The starting design was a nanobody modeled against a mostly helical patch of an HD domain-containing protein from Streptomyces mirabilis.

Target: MRARRRLAPRPSERRSATPSLHGVLAVVRTHHPDADVSLIQHAHDEAAVWHAGQTRRSGDPFLTHCLAVAAIVTDIGMPPSVICAAVLHDIDDTPCPPGRVAEHFGQEIADLISAVRAAKLAATPPTALNFGVARSLAFKPTREEAVLAIRLADRLHNLRTIAFGAPDQAVPRGP

Starting nanobody: QVQLVESGGGLVQPGRSLRLSCAASGYDISLSAMAWYRQAPGKQRELVASILSDGYTKYADSVKGRFTISRDNGKNTVYLQMNSLKPEDTAVYYCNVYAADYWGQGTQVTVSS

Here is the predicted structure of the unmutated complex.
């Protein structure tokens, strides 16, 4: 029996249903069996490094939000490029240098992140009707469908955490 | 099975240098960001330095300019060069693989006269 990564949450630091990179990748393989998942791992590592020290109002590390948004878009079958954009969707709230995302993940993913940010700042909430359309086209979404999927996933996770008064803004937590 | 083995800790006087090593086995560190954390007695564990797979580095403000993280993918090893050590740097130092959330057992660094 080979050694296993820590799939189960630690008793003191995790709640059930806390998303993990391992969990996301397992679901990706069911939807996209031939996908090269290394790009998703690299997106996770970038988010982990750049969001380090940031927390949500719930006290959870900000990376938890990034993975929750990614898990939601993964569950509906979105392709790896959309999953990477979901992991990185709040990267502009970090010291990550301009252009780094485009350099490492390509302009398509960088543009998707920018479009998600722009739509979020325009402050019109996404609708369930639009999410239904995005889900039906998950294998090859348009840019607009991918933006909608990420926005709905972000909104859903924020609503799931509303009991803590936890907006999607990061609050730095000391090292 | 994955193992991370930190070494290079010890007792040193203020102003001296130490070099920590983290040798990995069972995992190819070139595929992951790597980090050093430290935990002083009675304090929370804190991030010291990170290195991304492309070599980009990030440091805690308290160590910037004094500490350097590096990696040698050929030796599957991550290093932390610690210069101008201060008593505040006294802690157990841990190596971490971000992608797989693996941790070593730590190495003690003690800076005192």
């Amino acid at each position: 029996m080979r050694a296993r990564r820590r799939l189960a949450p630690r008793p003191s630091e995790r709640r059930s249903a806390t998303p993990s990179l391992h969990g996301v990748l397992a679901v990706v393989r069911t939807h996209h069996p031939d996908a090269d998942v290394s790009l998703i791992q690299h997106a996770h590592d970038e988010a982990a490094v750049w969001h380090a020290g940031q927390t949500r109002r719930s006290g959870d590390p900000f990376l938890t939000h990034c993975l929750a948004v990614a898990a939601i878009v993964t569950d509906i079958g979105m392709p790896p490029s959309v999953i990477c954009a979901a992991v990185l969707h709040d990267i502009d709230d970090t010291p990550c240098p301009p252009g780094r995302v485009a350099e490492h993940f390509g302009q398509e993913i960088a543009d998707l992140i920018s479009a998600v940010r722009a739509a979020k700042l325009a402050a019109t909430p996404p609708t369930a009707l639009n999410f239904g359309v995005a889900r039906s086209l998950a294998f090859k979404p348009t840019r607009e469908e991918a933006v909608l999927a990420i926005r709905l996933a972000d909104r859903l996770h924020n609503l799931r955490t509303i009991a803590f008064g936890a907006p999607d803004q990061a609050v730095p937590r000391g090292p | 099975q994955v193992q991370l083995v930190e070494s290079g800790g010890g007792l040193v006087q203020p102003g001296r240098s130490l070099r920590l090593s983290c040798a990995a086995s069972g995992y190819d560190i070139s595929l992951s960001a790597m980090a050093w954390y430290r935990q002083a007695p009675g304090k929370q564990r804190e991030l010291v330095a990170s290195i991304l797979s492309d070599g980009y580095t990030k440091y805690a403000d308290s160590v910037k300019g004094r500490f350097t993280i590096s990696r040698d993918n050929g030796k599957n090893t991550v290093y932390l060069q610690m210069n101008s050590l201060k008593p505040e740097d006294t802690a157990v130092y841990y190596c971490n693989v971000y992608a797989a959330d693996y941790w070593g057992q730590g190495t003690q660094v003690t800076v005192s006269s």

All structures and binding effects here were computed, and none were measured. Numbering runs sequentially along each chain, without an antibody scheme.

In CDR1, the backbones of L31 and A33 hydrogen-bonded to target Q41 and D45, respectively. In CDR2, S50, L52, Y56 and K58 covered the surface around target V49 and W50, while D54 formed a salt bridge with target R100 and a hydrogen bond with target H104. In CDR3, Y98 rested on target V49 and A99 on target Q41. Each step mutated the parent sequence, meaning the best design up to then.

Step 1 was L52P, which was predicted to bind far worse than the parent sequence. The leucine had lain against target D45, E46 and V49, and the variant could not be placed reliably. Proline is shorter and constrains the backbone, so it may have spoiled both packing and loop shape.

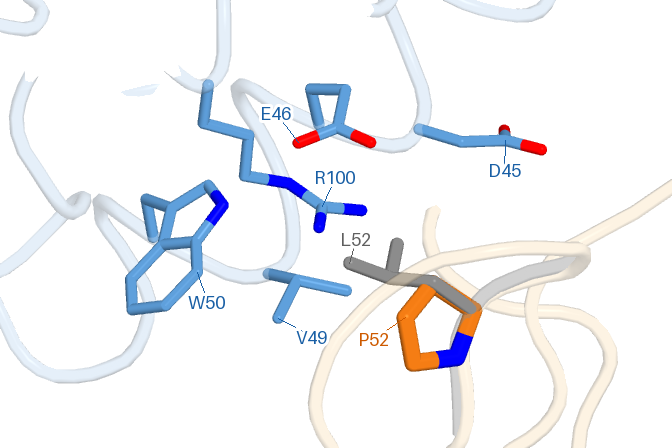
L52P overlaid on the parent's pose near target D45, E46 and V49, with the old side chain gray, the new one orange and target residues blue. Throughout, dashed lines are the polar contacts of just the one model drawn; the discussion ignores those that don't recur across predictions.

In step 2, the L31D/Y56W/D101I variant was expected to bind much less tightly. Y56 had nestled against target W50, P97 and R100, where tryptophan might be too bulky, and D31 added negative charge near an acidic helix. D101 had made no lasting contact. With no dependable pose, the cause stayed open.

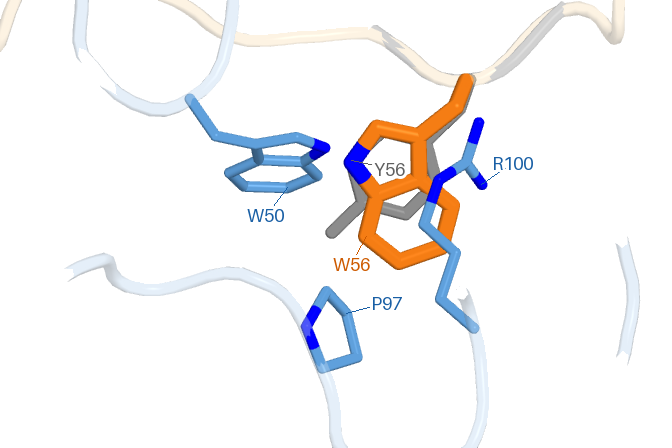
Y56W overlaid on the parent's pose beside target W50, P97 and R100.

Step 3 modeled L31Y/K58Y, which appeared to impair binding severely. Bulky rings replaced the leucine whose backbone held target Q41 and the flexible lysine lying across target V49 and W50. Either might have crowded the interface, but no trustworthy complex emerged to show it.

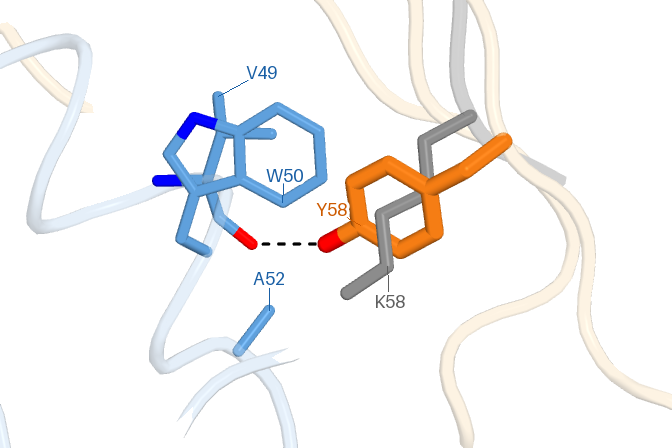
K58Y with target V49, W50 and A52.

In step 4, L52F/D54E/Y98N was computed to bind far worse than the parent sequence. It altered both L52 and Y98, which had covered target V49, and lengthened the acid that reached target R100 and H104. The pose became uncertain, and the three effects could not be separated.

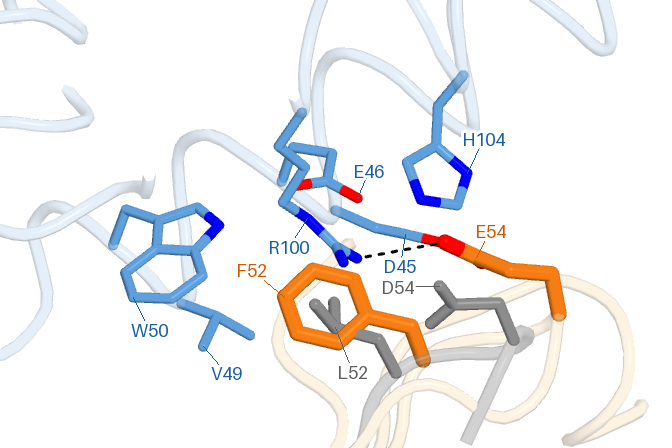
L52F and D54E among target E46, V49, R100 and H104.

The A99R variant of step 5 was predicted to bind much more weakly. The alanine had sat against target Q41, and with arginine no convincing pose was found. The long, charged side chain apparently did not fit this parent.

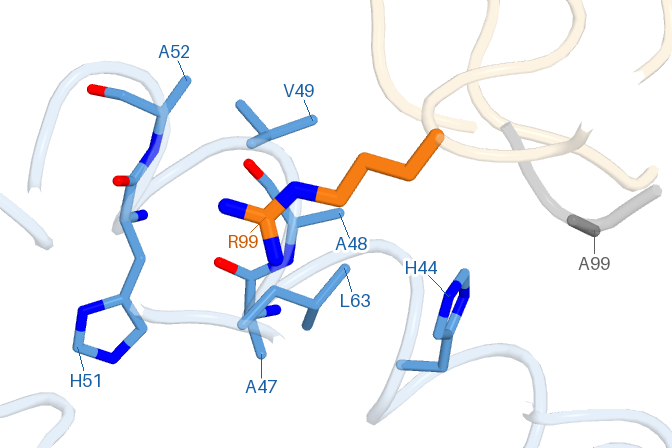
A99R overlaid on the parent's pose near target H44, A48 and V49.

Step 6 modeled D54E/A99I, and binding appeared to suffer. Glutamate kept the charge facing target R100 but extended its reach, while isoleucine put branched bulk beside target Q41. Either could have upset the fit, and the placement was again unreliable.

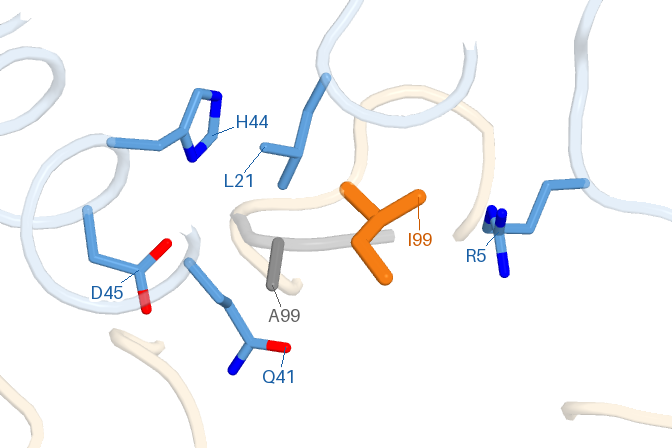
A99I overlaid on the parent's pose near target Q41, H44 and D45.

In step 7, Y27S/Y102H was predicted to bind better than the parent sequence. Y27 had only grazed target Q41, and neither new residue held a steady contact, but binder S32 gained a hydrogen bond to target Q41. The benefit may have been indirect, through loop positioning. Both mutations were carried forward.

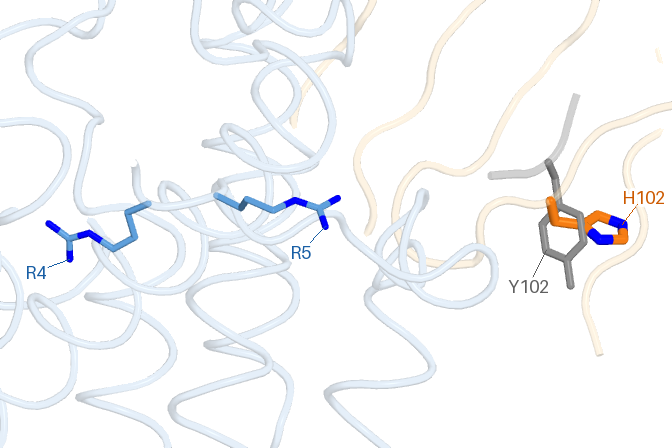
Y102H with target R4 and R5.

In step 8, the L31D/A33T variant was expected to bind far less tightly. The original residues had held target Q41 and D45 through their backbones, which requires a close approach. A branched threonine might have obstructed this, or the new aspartate repelled target D45, though no reliable pose settled the matter.

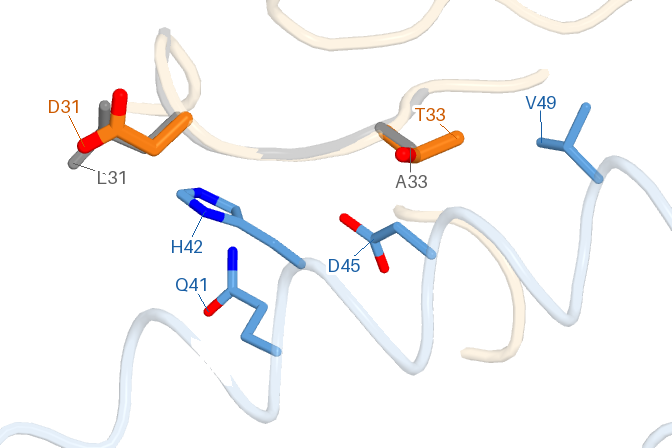
L31D and A33T overlaid on the parent's pose near target Q41, H42 and D45.

Step 9 modeled K58V, which appeared to enhance binding. In this parent, the lysine had touched target V49 and hydrogen-bonded to its backbone. Valine gave up that bond but packed against both target V49 and W50, and binder Y56 regained contact with target P97. A compact hydrophobic group seemed to suit this nonpolar patch, and V58 was kept.

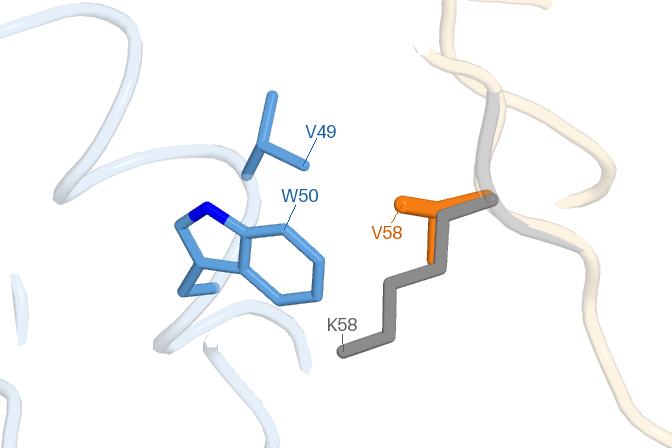
K58V beside target V49 and W50, with the old binder overlaid on the new pose.

In step 10, Y56F/Y98G was computed to bind much worse than the parent sequence, and no credible pose remained. Phenylalanine kept the ring facing target W50, P97 and R100 but lacked the hydroxyl. Glycine removed the side chain covering target A48 and V49, plausibly the larger disruption, although neither mutation was tested alone.

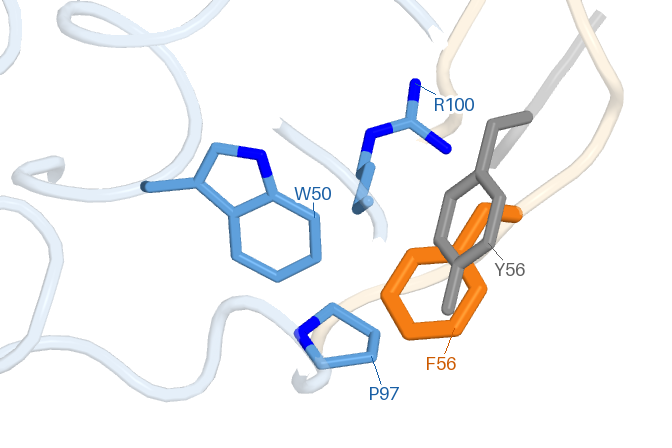
Y56F with target W50, P97 and R100.

The L31P/Y98I/A99R variant of step 11 was predicted to bind more tightly. P31 lost the backbone hydrogen bond to target Q41 and only brushed target H42 and D45, while I98 lightly touched the region around target A48 and V49. R99 retained the contact with target Q41 and added packing and a salt bridge with target D45. Since A99R alone had fared badly in step 5, smaller neighbors or the intervening mutations may have let it fit. All three were carried forward.

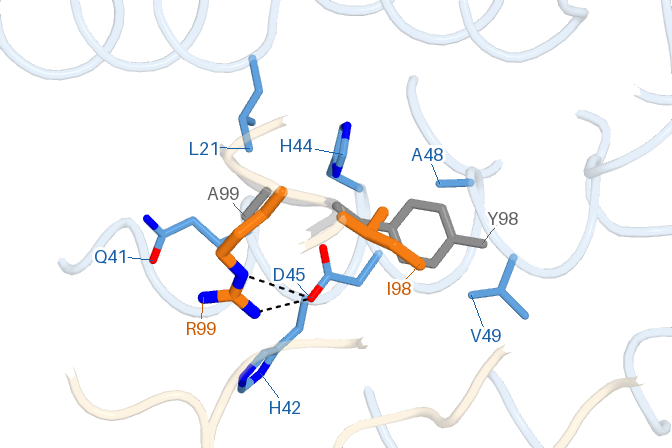
Y98I and A99R near target Q41, D45, A48 and V49.

Step 12 modeled R99A/D101S, which appeared to weaken binding. Alanine still touched target Q41 but no longer reached target D45, and position 101 had no steady contact before or after. The lost salt bridge and packing were the likeliest explanation.

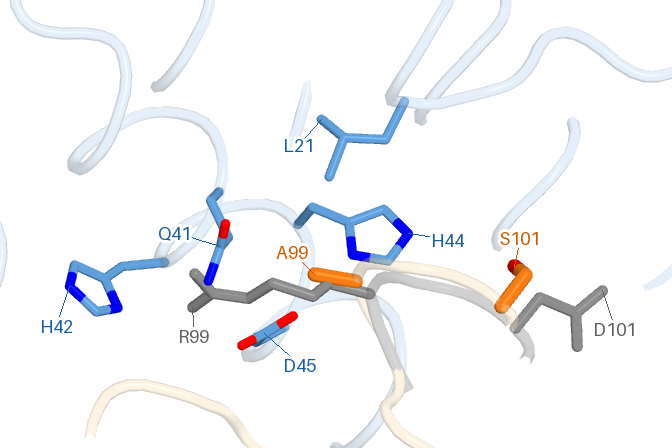
R99A and D101S with target Q41, H44 and D45.

In step 13, I98R/R99Q was predicted to bind far worse than the parent sequence. Neutral glutamine could not form a salt bridge with target D45, and arginine now occupied a position that had faced nonpolar target A48 and V49. The variant had no dependable pose, suggesting that the charge could not simply move one position over.

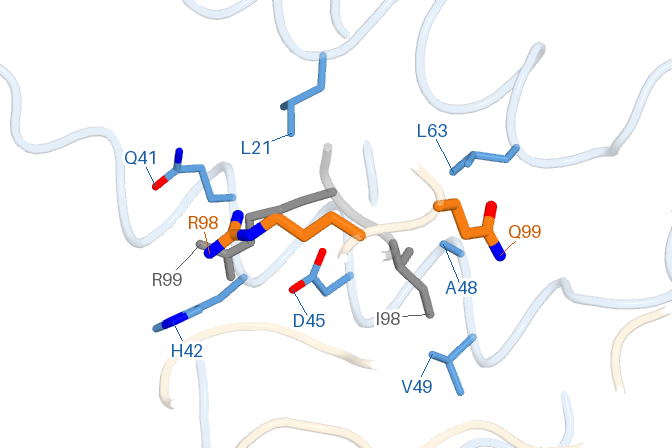
I98R and R99Q overlaid on the parent's pose near target Q41, D45, A48 and V49.

In step 14, the R99K variant was expected to bind much less tightly. Lysine preserved the positive charge yet lost target D45, only skimming target L21, Q41 and H44. Arginine's longer reach and flat guanidinium group, well shaped to pair with a carboxylate, apparently mattered beyond charge alone.

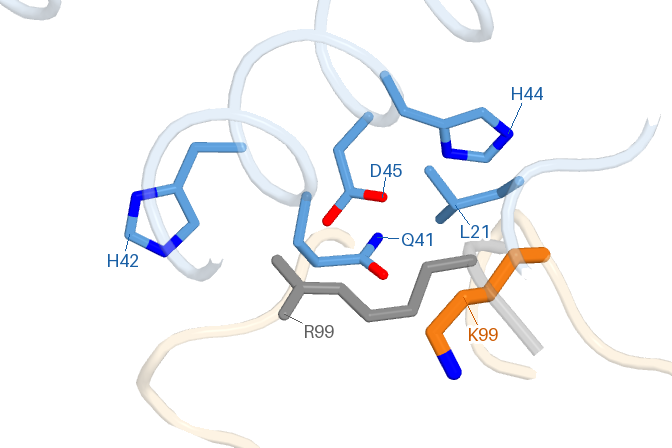
R99K with target L21, Q41, H44 and D45.

Step 15 modeled L52E/D54N, which appeared to impair binding greatly. An acid replaced the leucine that had lain against target E46, V49 and W50, inviting repulsion from target E46. Asparagine removed the charge paired with target R100. Either could explain why no reliable complex was found.

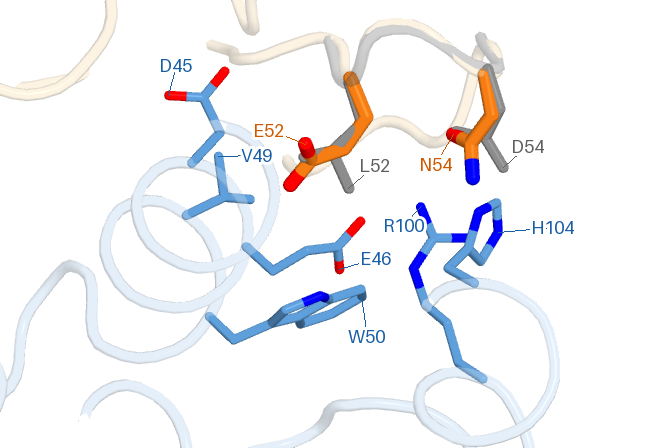
L52E and D54N overlaid on the parent's pose near target E46, V49, W50 and R100.

The best design overall came from step 11 and carried Y27S/L31P/K58V/Y98I/A99R/Y102H. Its interface was modeled with confidence, and it was predicted to bind far better than the starting design.

Final nanobody: QVQLVESGGGLVQPGRSLRLSCAASGSDISPSAMAWYRQAPGKQRELVASILSDGYTVYADSVKGRFTISRDNGKNTVYLQMNSLKPEDTAVYYCNVIRADHWGQGTQVTVSS

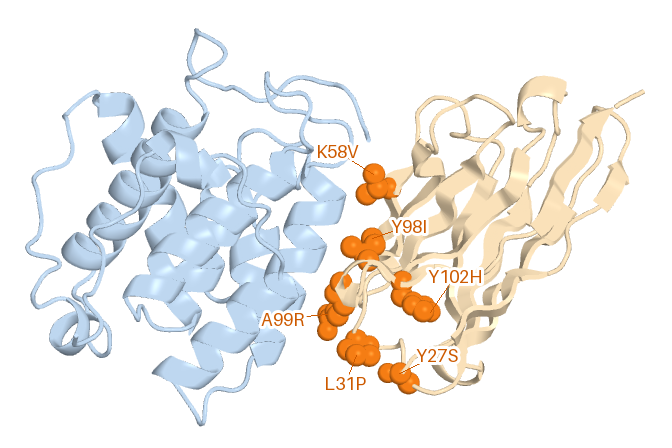
The whole final complex, with the target pale blue, the binder pale orange and side chains differing from the start as orange spheres.

For this target, the predictions favored a nonpolar center flanked by complementary charges. Binder S50, L52, Y56 and V58 covered the surface around target V49 and W50, with a preference for aliphatic side chains at 52 and 58 and tyrosine retained at 56. On one side, the short acid D54 met target R100 and H104. On the other, small A33 and long R99 held target D45, although arginine was favored only in the later background that included P31 and I98.

The predictions argued against proline at binder position 52 and lysine at 99. Less certainly, because the mutations came in combinations, they also disfavored acids at 31 or 52, larger rings in CDR2, replacing D54, and glycine or polar side chains at 98.